Mutations in an antibody Fv designed against a plasmid stabilization protein

The target is a plasmid stabilization protein from Actinomycetes, possibly a single domain of it.

Target sequence: MSYSVLFRHNAERDAERAQDWYSLHAPEQVDRFTDDLAATITSIRQSPYAFRVLRRDARRAALRIFPYLVWYRIHDELQVIEVLAVVHQRQEHERLQSHLD

Starting Fv, with VH and VL each numbered sequentially: VH: EVQLQQSGAELVRPGASVKLSCTASGFTFTSKFMHWVKQRPEQGLEWIGRIYPRSGNTRYAPKFQDKATITADTSSNTAYLQLSSLTSEDTAVYYCTRQLSAWERTLDYWGQGTTLTVSS VL: DIQMTQTTSSLSASLGDRVTISCRASQDISKHLNWYQQKPDGTVKLLIYYATDLQSGVPSRFSGSGSGTDYSLTISNLEQEDIATYFCQQGLKRPLTFGGGTKVEIK

Modelled complex:
């Protein structure tokens, strides 16, 4: 039984904002961003404990190509991975304070 | 609630062009990929292409590259499919559909379909 | 292109039966596999995404399984409203591609 994935509303908007940016400024990259994010989510679903806890019970996975980080939390009893944020690595500290609380 | 309302049935002659529409409501239209899918009874479902409405950026399946043009009007929340140089092979039901997320190419909501009949 | 194959084009079953519909991809699609229901009136709904995840509002008698190239949709207790054609679709790579469909009918 694999884990299902639930995005917090703000994490969904994080991903949409990144998609908007690439669609407007580098449209040839938008599909590659989609693929990179999808592969990262798949990696988390397949091996949720592969990334160590970095703050409270939150874990972080980096996209392979694009400079973004996926923060998530495991709800093992429910078999759910809760995606808390999708943030650009240069903005990580500021954005995480509001998303992890 | 998410709704995709498609334009009505079309009866057209070979060689003409047609423009089908799909009006979206219940979500932020500019931030979701919109797709078009063709269905013929013997050929099943075929992906035509998709558009990102905010940028107008499109991608097409190779067989539709010279047949279809997908556009969007963000002021009316409407996606369009234009088909050119119509032949009997274009007789089909055409669906518009929405992509679920920025990271999954899953088509979570579908319009009711538009029947196009190309006859002489 | 990734080819999606549903070898069973139609099947007949009785109300209350457990029905399993198969789908095979021409290459590993890493569970990026979706299931759709098309009713006789043409209405299309998403049932399952990412091979196993149930879409909101879809009855729990529907379930998905599989990995790699082999996937299945199961209806645990067939109801009259489940009479439809079922399509699988891969979302790993463009172009998006669909299986040929499996029509479920009542015996």
């Amino acid at each position: 039984m694999s884990y299902s994935v639930l995005f917090r509303h703000n994490a969904e908007r994080d991903a949409e904002r990144a998609q908007d940016w690439y669609s407007l400024h580098a449209p040839e990259q938008v599909d590659r961003f989609t693929d990179d994010l999808a592969a990262t989510i798949t990696s988390i679903r397949q091996s949720p404990y592969a990334f160590r806890v970095l703050r409270r019970d939150a874990r972080r996975a980096a996209l392979r190509i694009f400079p973004y980080l996926v923060w998530y939390r495991i709800h093992d009893e429910l078999q759910v991975i809760e995606v808390l944020a999708v943030v650009h690595q240069r903005q990580e500290h500021e954005r995480l304070q509001s998303h992890l609380d | 609630e998410v709704q995709l309302q498609q334009s009505g049935a079309e009866l057209v002659r070979p060689g003409a062009s047609v423009k089908l529409s799909c009006t979206a409501s219940g979500f932020t239209f500019t931030s979701k990929f919109m797709h078009w899918v063709k269905q013929r009874p013997e050929q099943g479902l075929e992906w035509i292409g998709r558009i990102y409405p905010r940028s107008g950026n499109t991608r097409y399946a190779p067989k539709f590259q010279d047949k279809a043009t997908i556009t969007a009007d963000t002021s009316s929340n409407t996606a369009y499919l234009q088909l050119s140089s119509l032949t009997s092979e274009d007789t089909a039901v055409y669906y518009c559909t929405r992509q679920l997320s920025a990271w999954e190419r899953t088509l979570d909501y579908w319009g009711q379909g538009t029947t196009l009949t190309v006859s002489s | 292109d990734i080819q999606m194959t549903q070898t069973t084009s139609s099947l007949s079953a009785s109300l209350g039966d457990r029905v399993t519909i198969s789908c095979r991809a021409s290459q590993d699609i890493s569970k990026h596999l979706n299931w759709y229901q098309q009713k006789p009136d043409g209405t299309v709904k998403l049932l399952i995404y990412y091979a196993t995840d149930l879409q909101s509002g879809v009855p729990s008698r529907f379930s998905g399984s599989g990995s790699g190239t082999d996937y299945s949709l199961t209806i645990s207790n067939l109801e009259q409203e489940d009479i439809a054609t079922y399509f699988c679709q891969q979302g790993l790579k463009r172009p998006l591609t669909f299986g040929g469909g499996t029509k479920v009918e009542i015996k």

All structures and changes in binding described here come from computation, not from measurement.

1. The first candidate combines VH W103→I with VL Y50→D. In the starting design, which serves as the template, W103 of CDR-H3 lies against target F7, A15, L37 and A38, and Y50 of CDR-L2 rests on target R45. Computed binding goes down sharply, and the pair is discarded. No reliable complex is obtained. Isoleucine probably covers less of the hydrophobic patch than tryptophan, and aspartate lacks the tyrosine ring, but this candidate cannot separate the two effects.

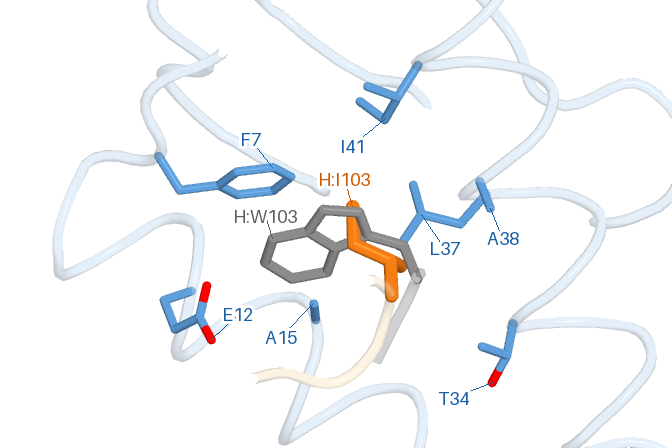
VH W103→I among target F7, A15, L37, A38 and I41, with the old side chain gray, the new one orange and target residues blue. The close-ups each come from a single predicted structure, whose polar contacts are dashed; the description keeps to bonds found in a majority of the models.

2. VL D53→Q alters a CDR-L2 aspartate that forms a salt bridge with target R45. The mutation is expected to hurt, so D53 stays. The Fv cannot be placed on the target with confidence. Glutamine can still form hydrogen bonds, but it is longer and neutral, and the lost attraction to the arginine is a plausible cause.

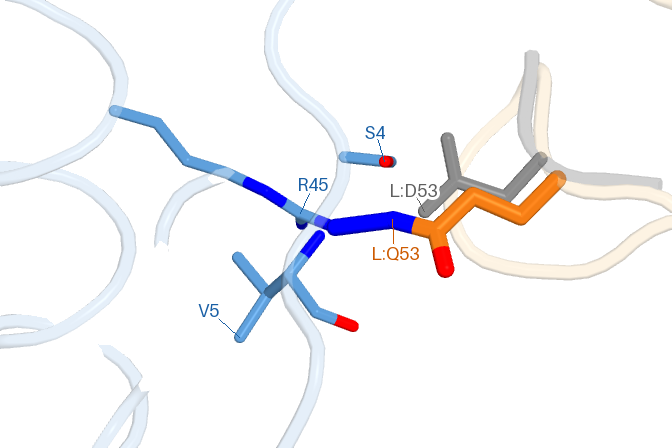
VL D53→Q with target S4, V5 and R45.

3. VH R54→S shortens a CDR-H2 residue that lies along target D20 and L24 and pairs its charge with D20. Predicted affinity falls, and the template is unchanged. The binding geometry is left uncertain. Arginine offers both a long aliphatic stem for the leucine and a positive tip for the aspartate, and serine presumably replaces neither.

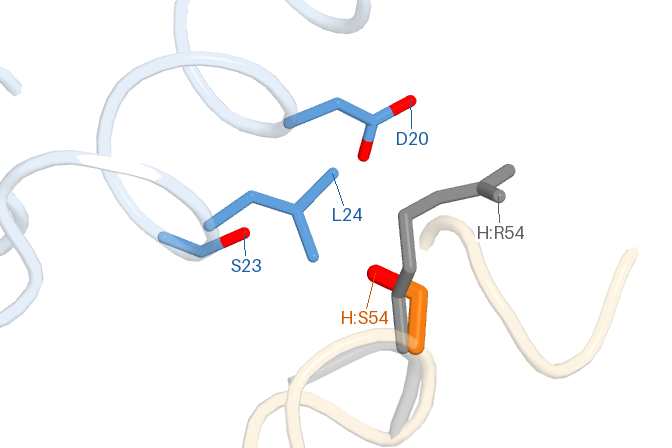
VH R54→S beside target D20, S23 and L24.

4. VH K32→I is paired with VL Y50→E. K32, in CDR-H1, makes a salt bridge to target E16, while Y50 contacts target R45. This candidate is far inferior by the score and is set aside. It yields no dependable model of the complex. A charge pair is removed in one chain and an aromatic surface in the other, and either loss could be responsible.

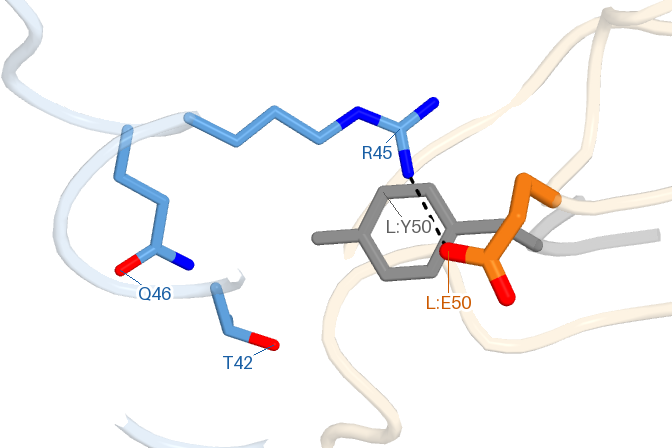
VL Y50→E with target T42, R45 and Q46.

5. VH N57→Y places an aromatic ring at a CDR-H2 position where asparagine touches target P27. Computed binding stays about level, and the template keeps N57. The tyrosine also rests on P27, and VH F33 gains a contact with target V30. The site appears to have room for a larger side chain without rewarding it.

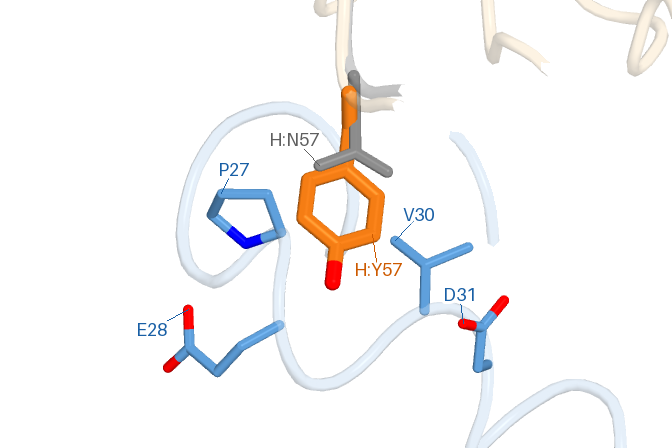
VH N57→Y near target P27, E28, V30 and D31.

6. VH K32→D and VH F33→D change neighbouring residues of CDR-H1. The lysine is salt-bridged to target E16, and the phenylalanine sits against target Q19. Together the mutations are predicted to diminish binding greatly, and neither is kept. No trustworthy arrangement emerges. The pair likely brings negative charge toward a helix already bearing target E12, E16 and D20 while also removing a ring, although the share of each mutation is unknown.

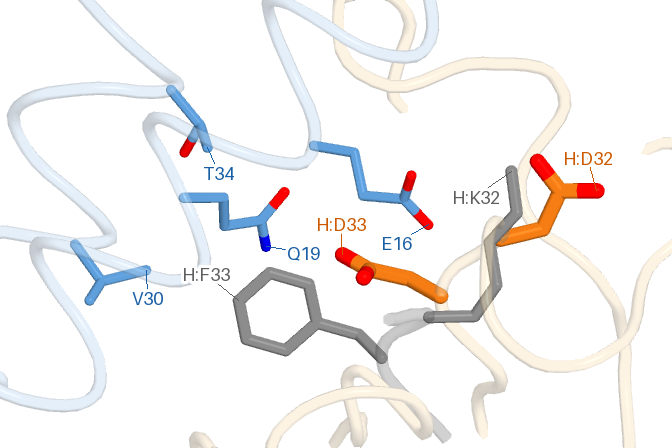
VH K32→D and F33→D with target E16, Q19, V30 and T34.

7. VL Y50→E is now made alone, replacing the ring that lies against target R45. Predicted affinity falls steeply, and Y50 remains. The position of the Fv is again unresolved. Glutamate could in principle pair with the arginine, but it apparently cannot substitute for the tyrosine's broad surface. This mutation alone could account for the outcome of candidate 4, which therefore says little about VH K32.

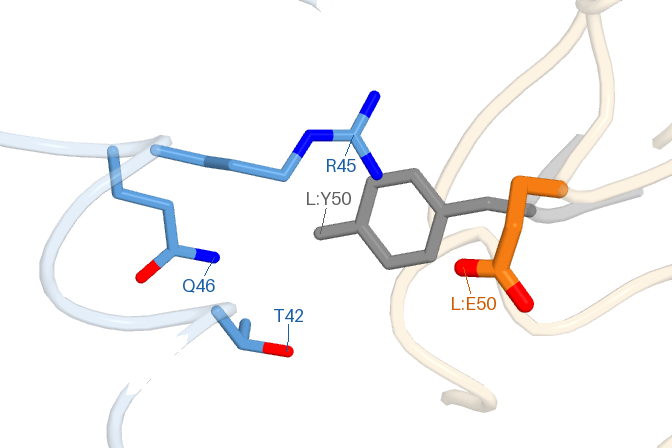
VL Y50→E, as a single mutation, beside target T42, R45 and Q46.

8. VL Y50→D puts a shorter acid in place of the same tyrosine at target R45. Computed binding goes down, and the mutation is not adopted. Here the aspartate does form a salt bridge with R45. Both acids thus fare worse than tyrosine, suggesting that packing is worth more at this position than a charge pair; the contacts do not show why aspartate is the milder change. The larger drop in candidate 1 implies an additional cost from VH W103→I.

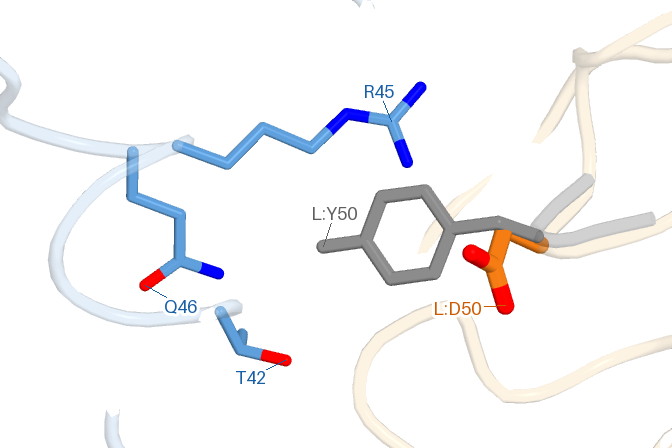
VL Y50→D with target T42, R45 and Q46.

9. VH K32→Y accompanies VH R59→H. K32 is paired with target E16, and R59, in CDR-H2, forms a salt bridge with target D31. The combination is expected to hurt badly and is dropped. The model gives no credible placement. Tyrosine is neutral and histidine mostly so, so the likely cause is lost attraction to the target's acids, though neither mutation can be singled out.

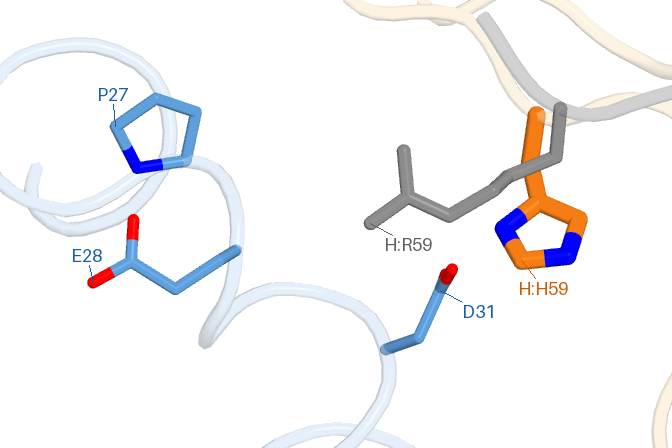
VH R59→H near target P27, E28 and D31.

10. VH Y52→N replaces a CDR-H2 tyrosine that spans target Q19, D20 and S23 and hydrogen-bonds to D20. A large fall in predicted affinity follows, leaving the starting design as the template. The complex is not modelled with any certainty. Asparagine is polar but probably too short to cover this stretch of helix while reaching the aspartate.

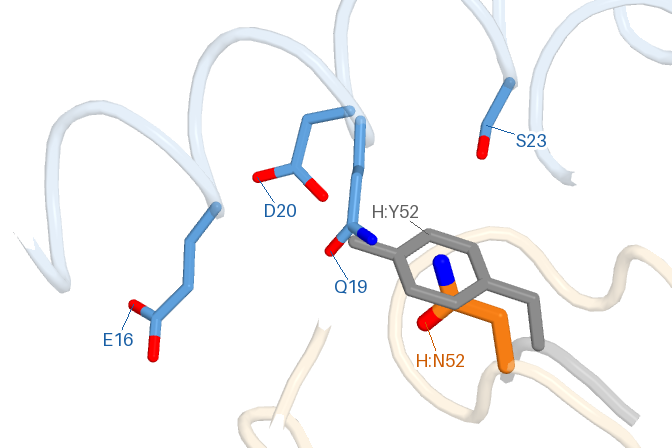
VH Y52→N against target E16, Q19, D20 and S23.

11. VH S55→G removes a CDR-H2 side chain that contacts target S23 and L24. Computed binding goes up, and this candidate becomes the template. The glycine only grazes those residues, but other contacts shift. VH S31 gains a hydrogen bond to target D20, and VH F33 moves from target Q19 to V30 and T34. VH A102 loses its contact with target A15 and its backbone hydrogen bond to T34. Glycine may relieve crowding or ease the turn of the loop, letting the heavy chain settle differently.

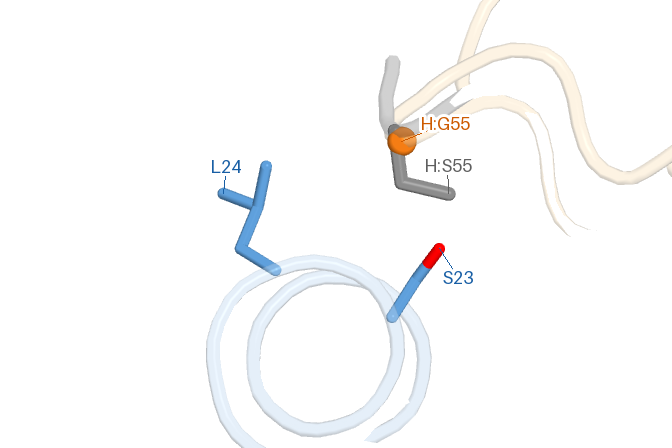
VH S55→G beside target S23 and L24.

12. VL D53→N exchanges the aspartate salt-bridged to target R45 for an amide of nearly the same shape. The mutation is predicted to diminish binding substantially and is not carried forward. The asparagine loses the bridge and merely brushes target S4. VL K31 picks up target S2, while VH F33 leaves target T34 and VH Y52 loses a hydrogen bond to target Q19. Since both glutamine and asparagine do worse here, the negative charge seems to be what matters.

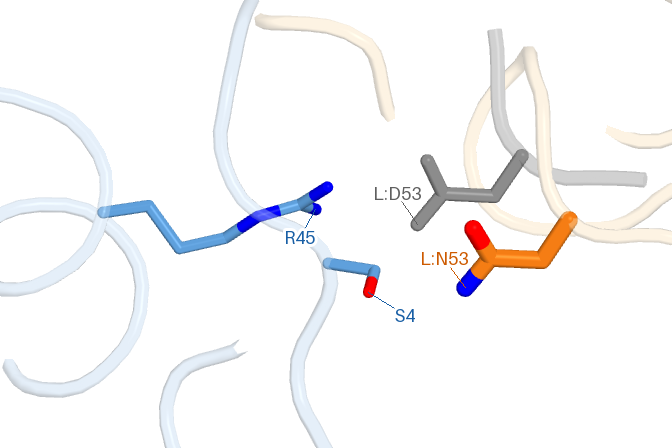
VL D53→N with target S4 and R45.

13. VL S30→N lengthens a CDR-L1 residue that only just reaches target Q46. The candidate is superior by the score and replaces the template, retaining VH G55. The asparagine hydrogen-bonds to Q46, and VL Y50 gains a hydrogen bond to the same glutamine. The longer amide probably bridges a gap that serine leaves open.

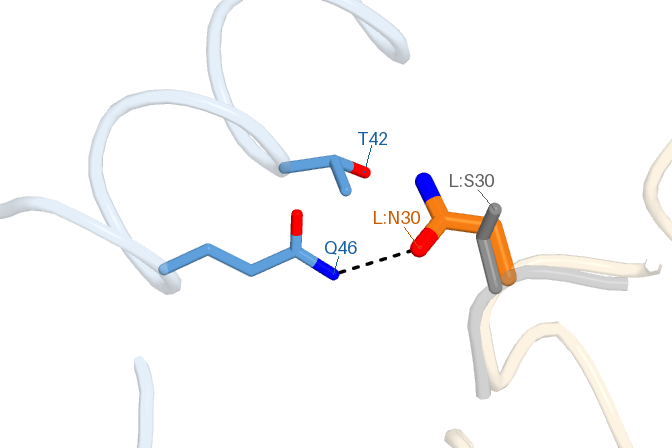
VL S30→N near target T42 and Q46.

14. VL K31→L is combined with VL R94→N. K31, in CDR-L1, makes marginal contact with target S2, and R94, in CDR-L3, lies against target D31 and forms salt bridges with D31 and D35. Predicted affinity rises, and both mutations enter the template. L31 now rests on target R45, and N94 hydrogen-bonds to D31. VH F33 returns to target Q19, and VH A102 regains target A15 and adds a backbone hydrogen bond to Q19. Lost are the salt bridge from VH K32 to target E12, the contact of F33 with target T34, and the hydrogen bond from VH Y52 to Q19. Leucine may suit the stem of R45 better than a like-charged lysine, and R94 may be dispensable because heavy-chain arginines already serve the same acids. Neither mutation is tested alone, so the gain belongs to the pair.

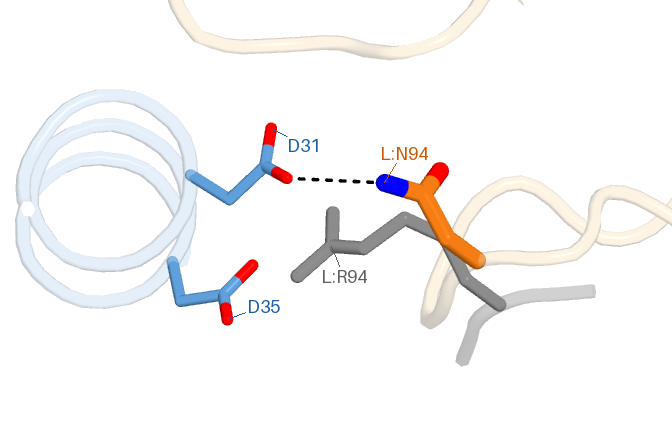
VL R94→N with target D31 and D35.

15. VH A102→P alters a CDR-H3 alanine that touches target A15 and E16 and makes backbone hydrogen bonds to target Q19 and T34. Computed binding goes down, and A102 is retained. Proline preserves the packing and the bond to T34 but loses the bond to Q19. Its lack of a backbone NH, or the constraint its ring places on the loop, could explain the loss.

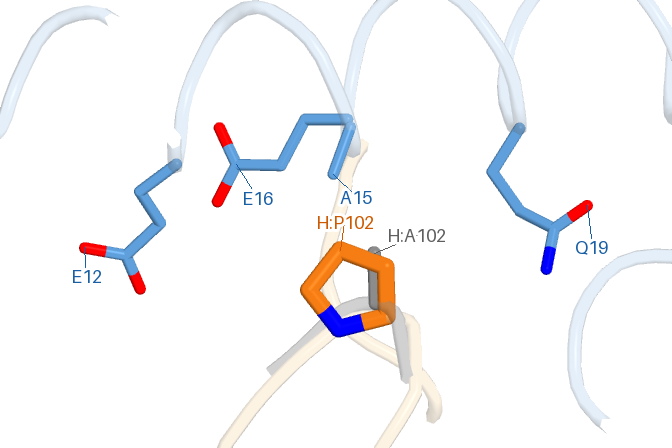
VH A102→P among target E12, A15, E16 and Q19.

The best design overall is candidate 14, which carries VH S55→G and VL S30→N, K31→L and R94→N. Its complex is modelled with confidence, and its predicted binding is far better than that of the starting Fv.

Final sequence: VH: EVQLQQSGAELVRPGASVKLSCTASGFTFTSKFMHWVKQRPEQGLEWIGRIYPRGGNTRYAPKFQDKATITADTSSNTAYLQLSSLTSEDTAVYYCTRQLSAWERTLDYWGQGTTLTVSS VL: DIQMTQTTSSLSASLGDRVTISCRASQDINLHLNWYQQKPDGTVKLLIYYATDLQSGVPSRFSGSGSGTDYSLTISNLEQEDIATYFCQQGLKNPLTFGGGTKVEIK

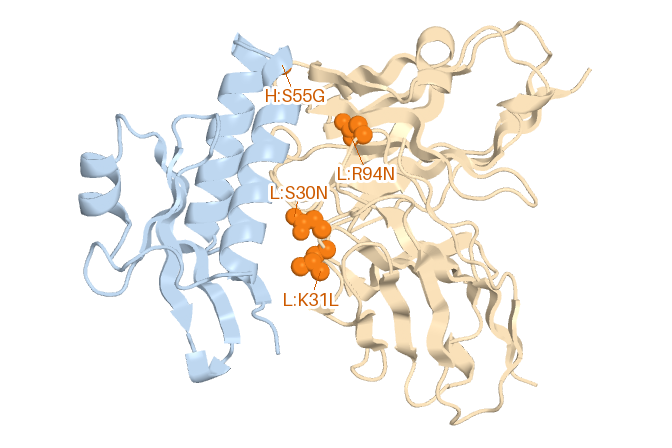
The whole final complex, with the target pale blue, the Fv pale orange and side chains that differ from the start shown as orange spheres.

The predictions favor a binder that meets the target's acidic helices with positive charge: VH K32 at target E16, VH R54 at D20, and VH R50, R59 and R105 around D31, with R105 also reaching D35. Of these, only R54 is tested in isolation. Aromatic side chains carry much of the packing, with VH Y52 along target Q19, D20 and S23, VH W103 on the hydrophobic patch of target F7, L37, A38 and I41, and VL Y50 against target V5, T42 and R45. Aspartate is preferred at VL 53, although in the final model it lies against target S4 and no longer bridges to R45.

At the margins, the models favor glycine at VH 55, an amide at VL 30 to reach target Q46, and leucine at VL 31 together with asparagine at VL 94. Tyrosine at VH 57 is tolerated without benefit. The changes they disfavor are shrinking the large contact residues, trading VL Y50 for an acid, neutralizing VL D53, acidifying CDR-H1, and placing proline at VH 102, where the backbone itself takes part in the interface.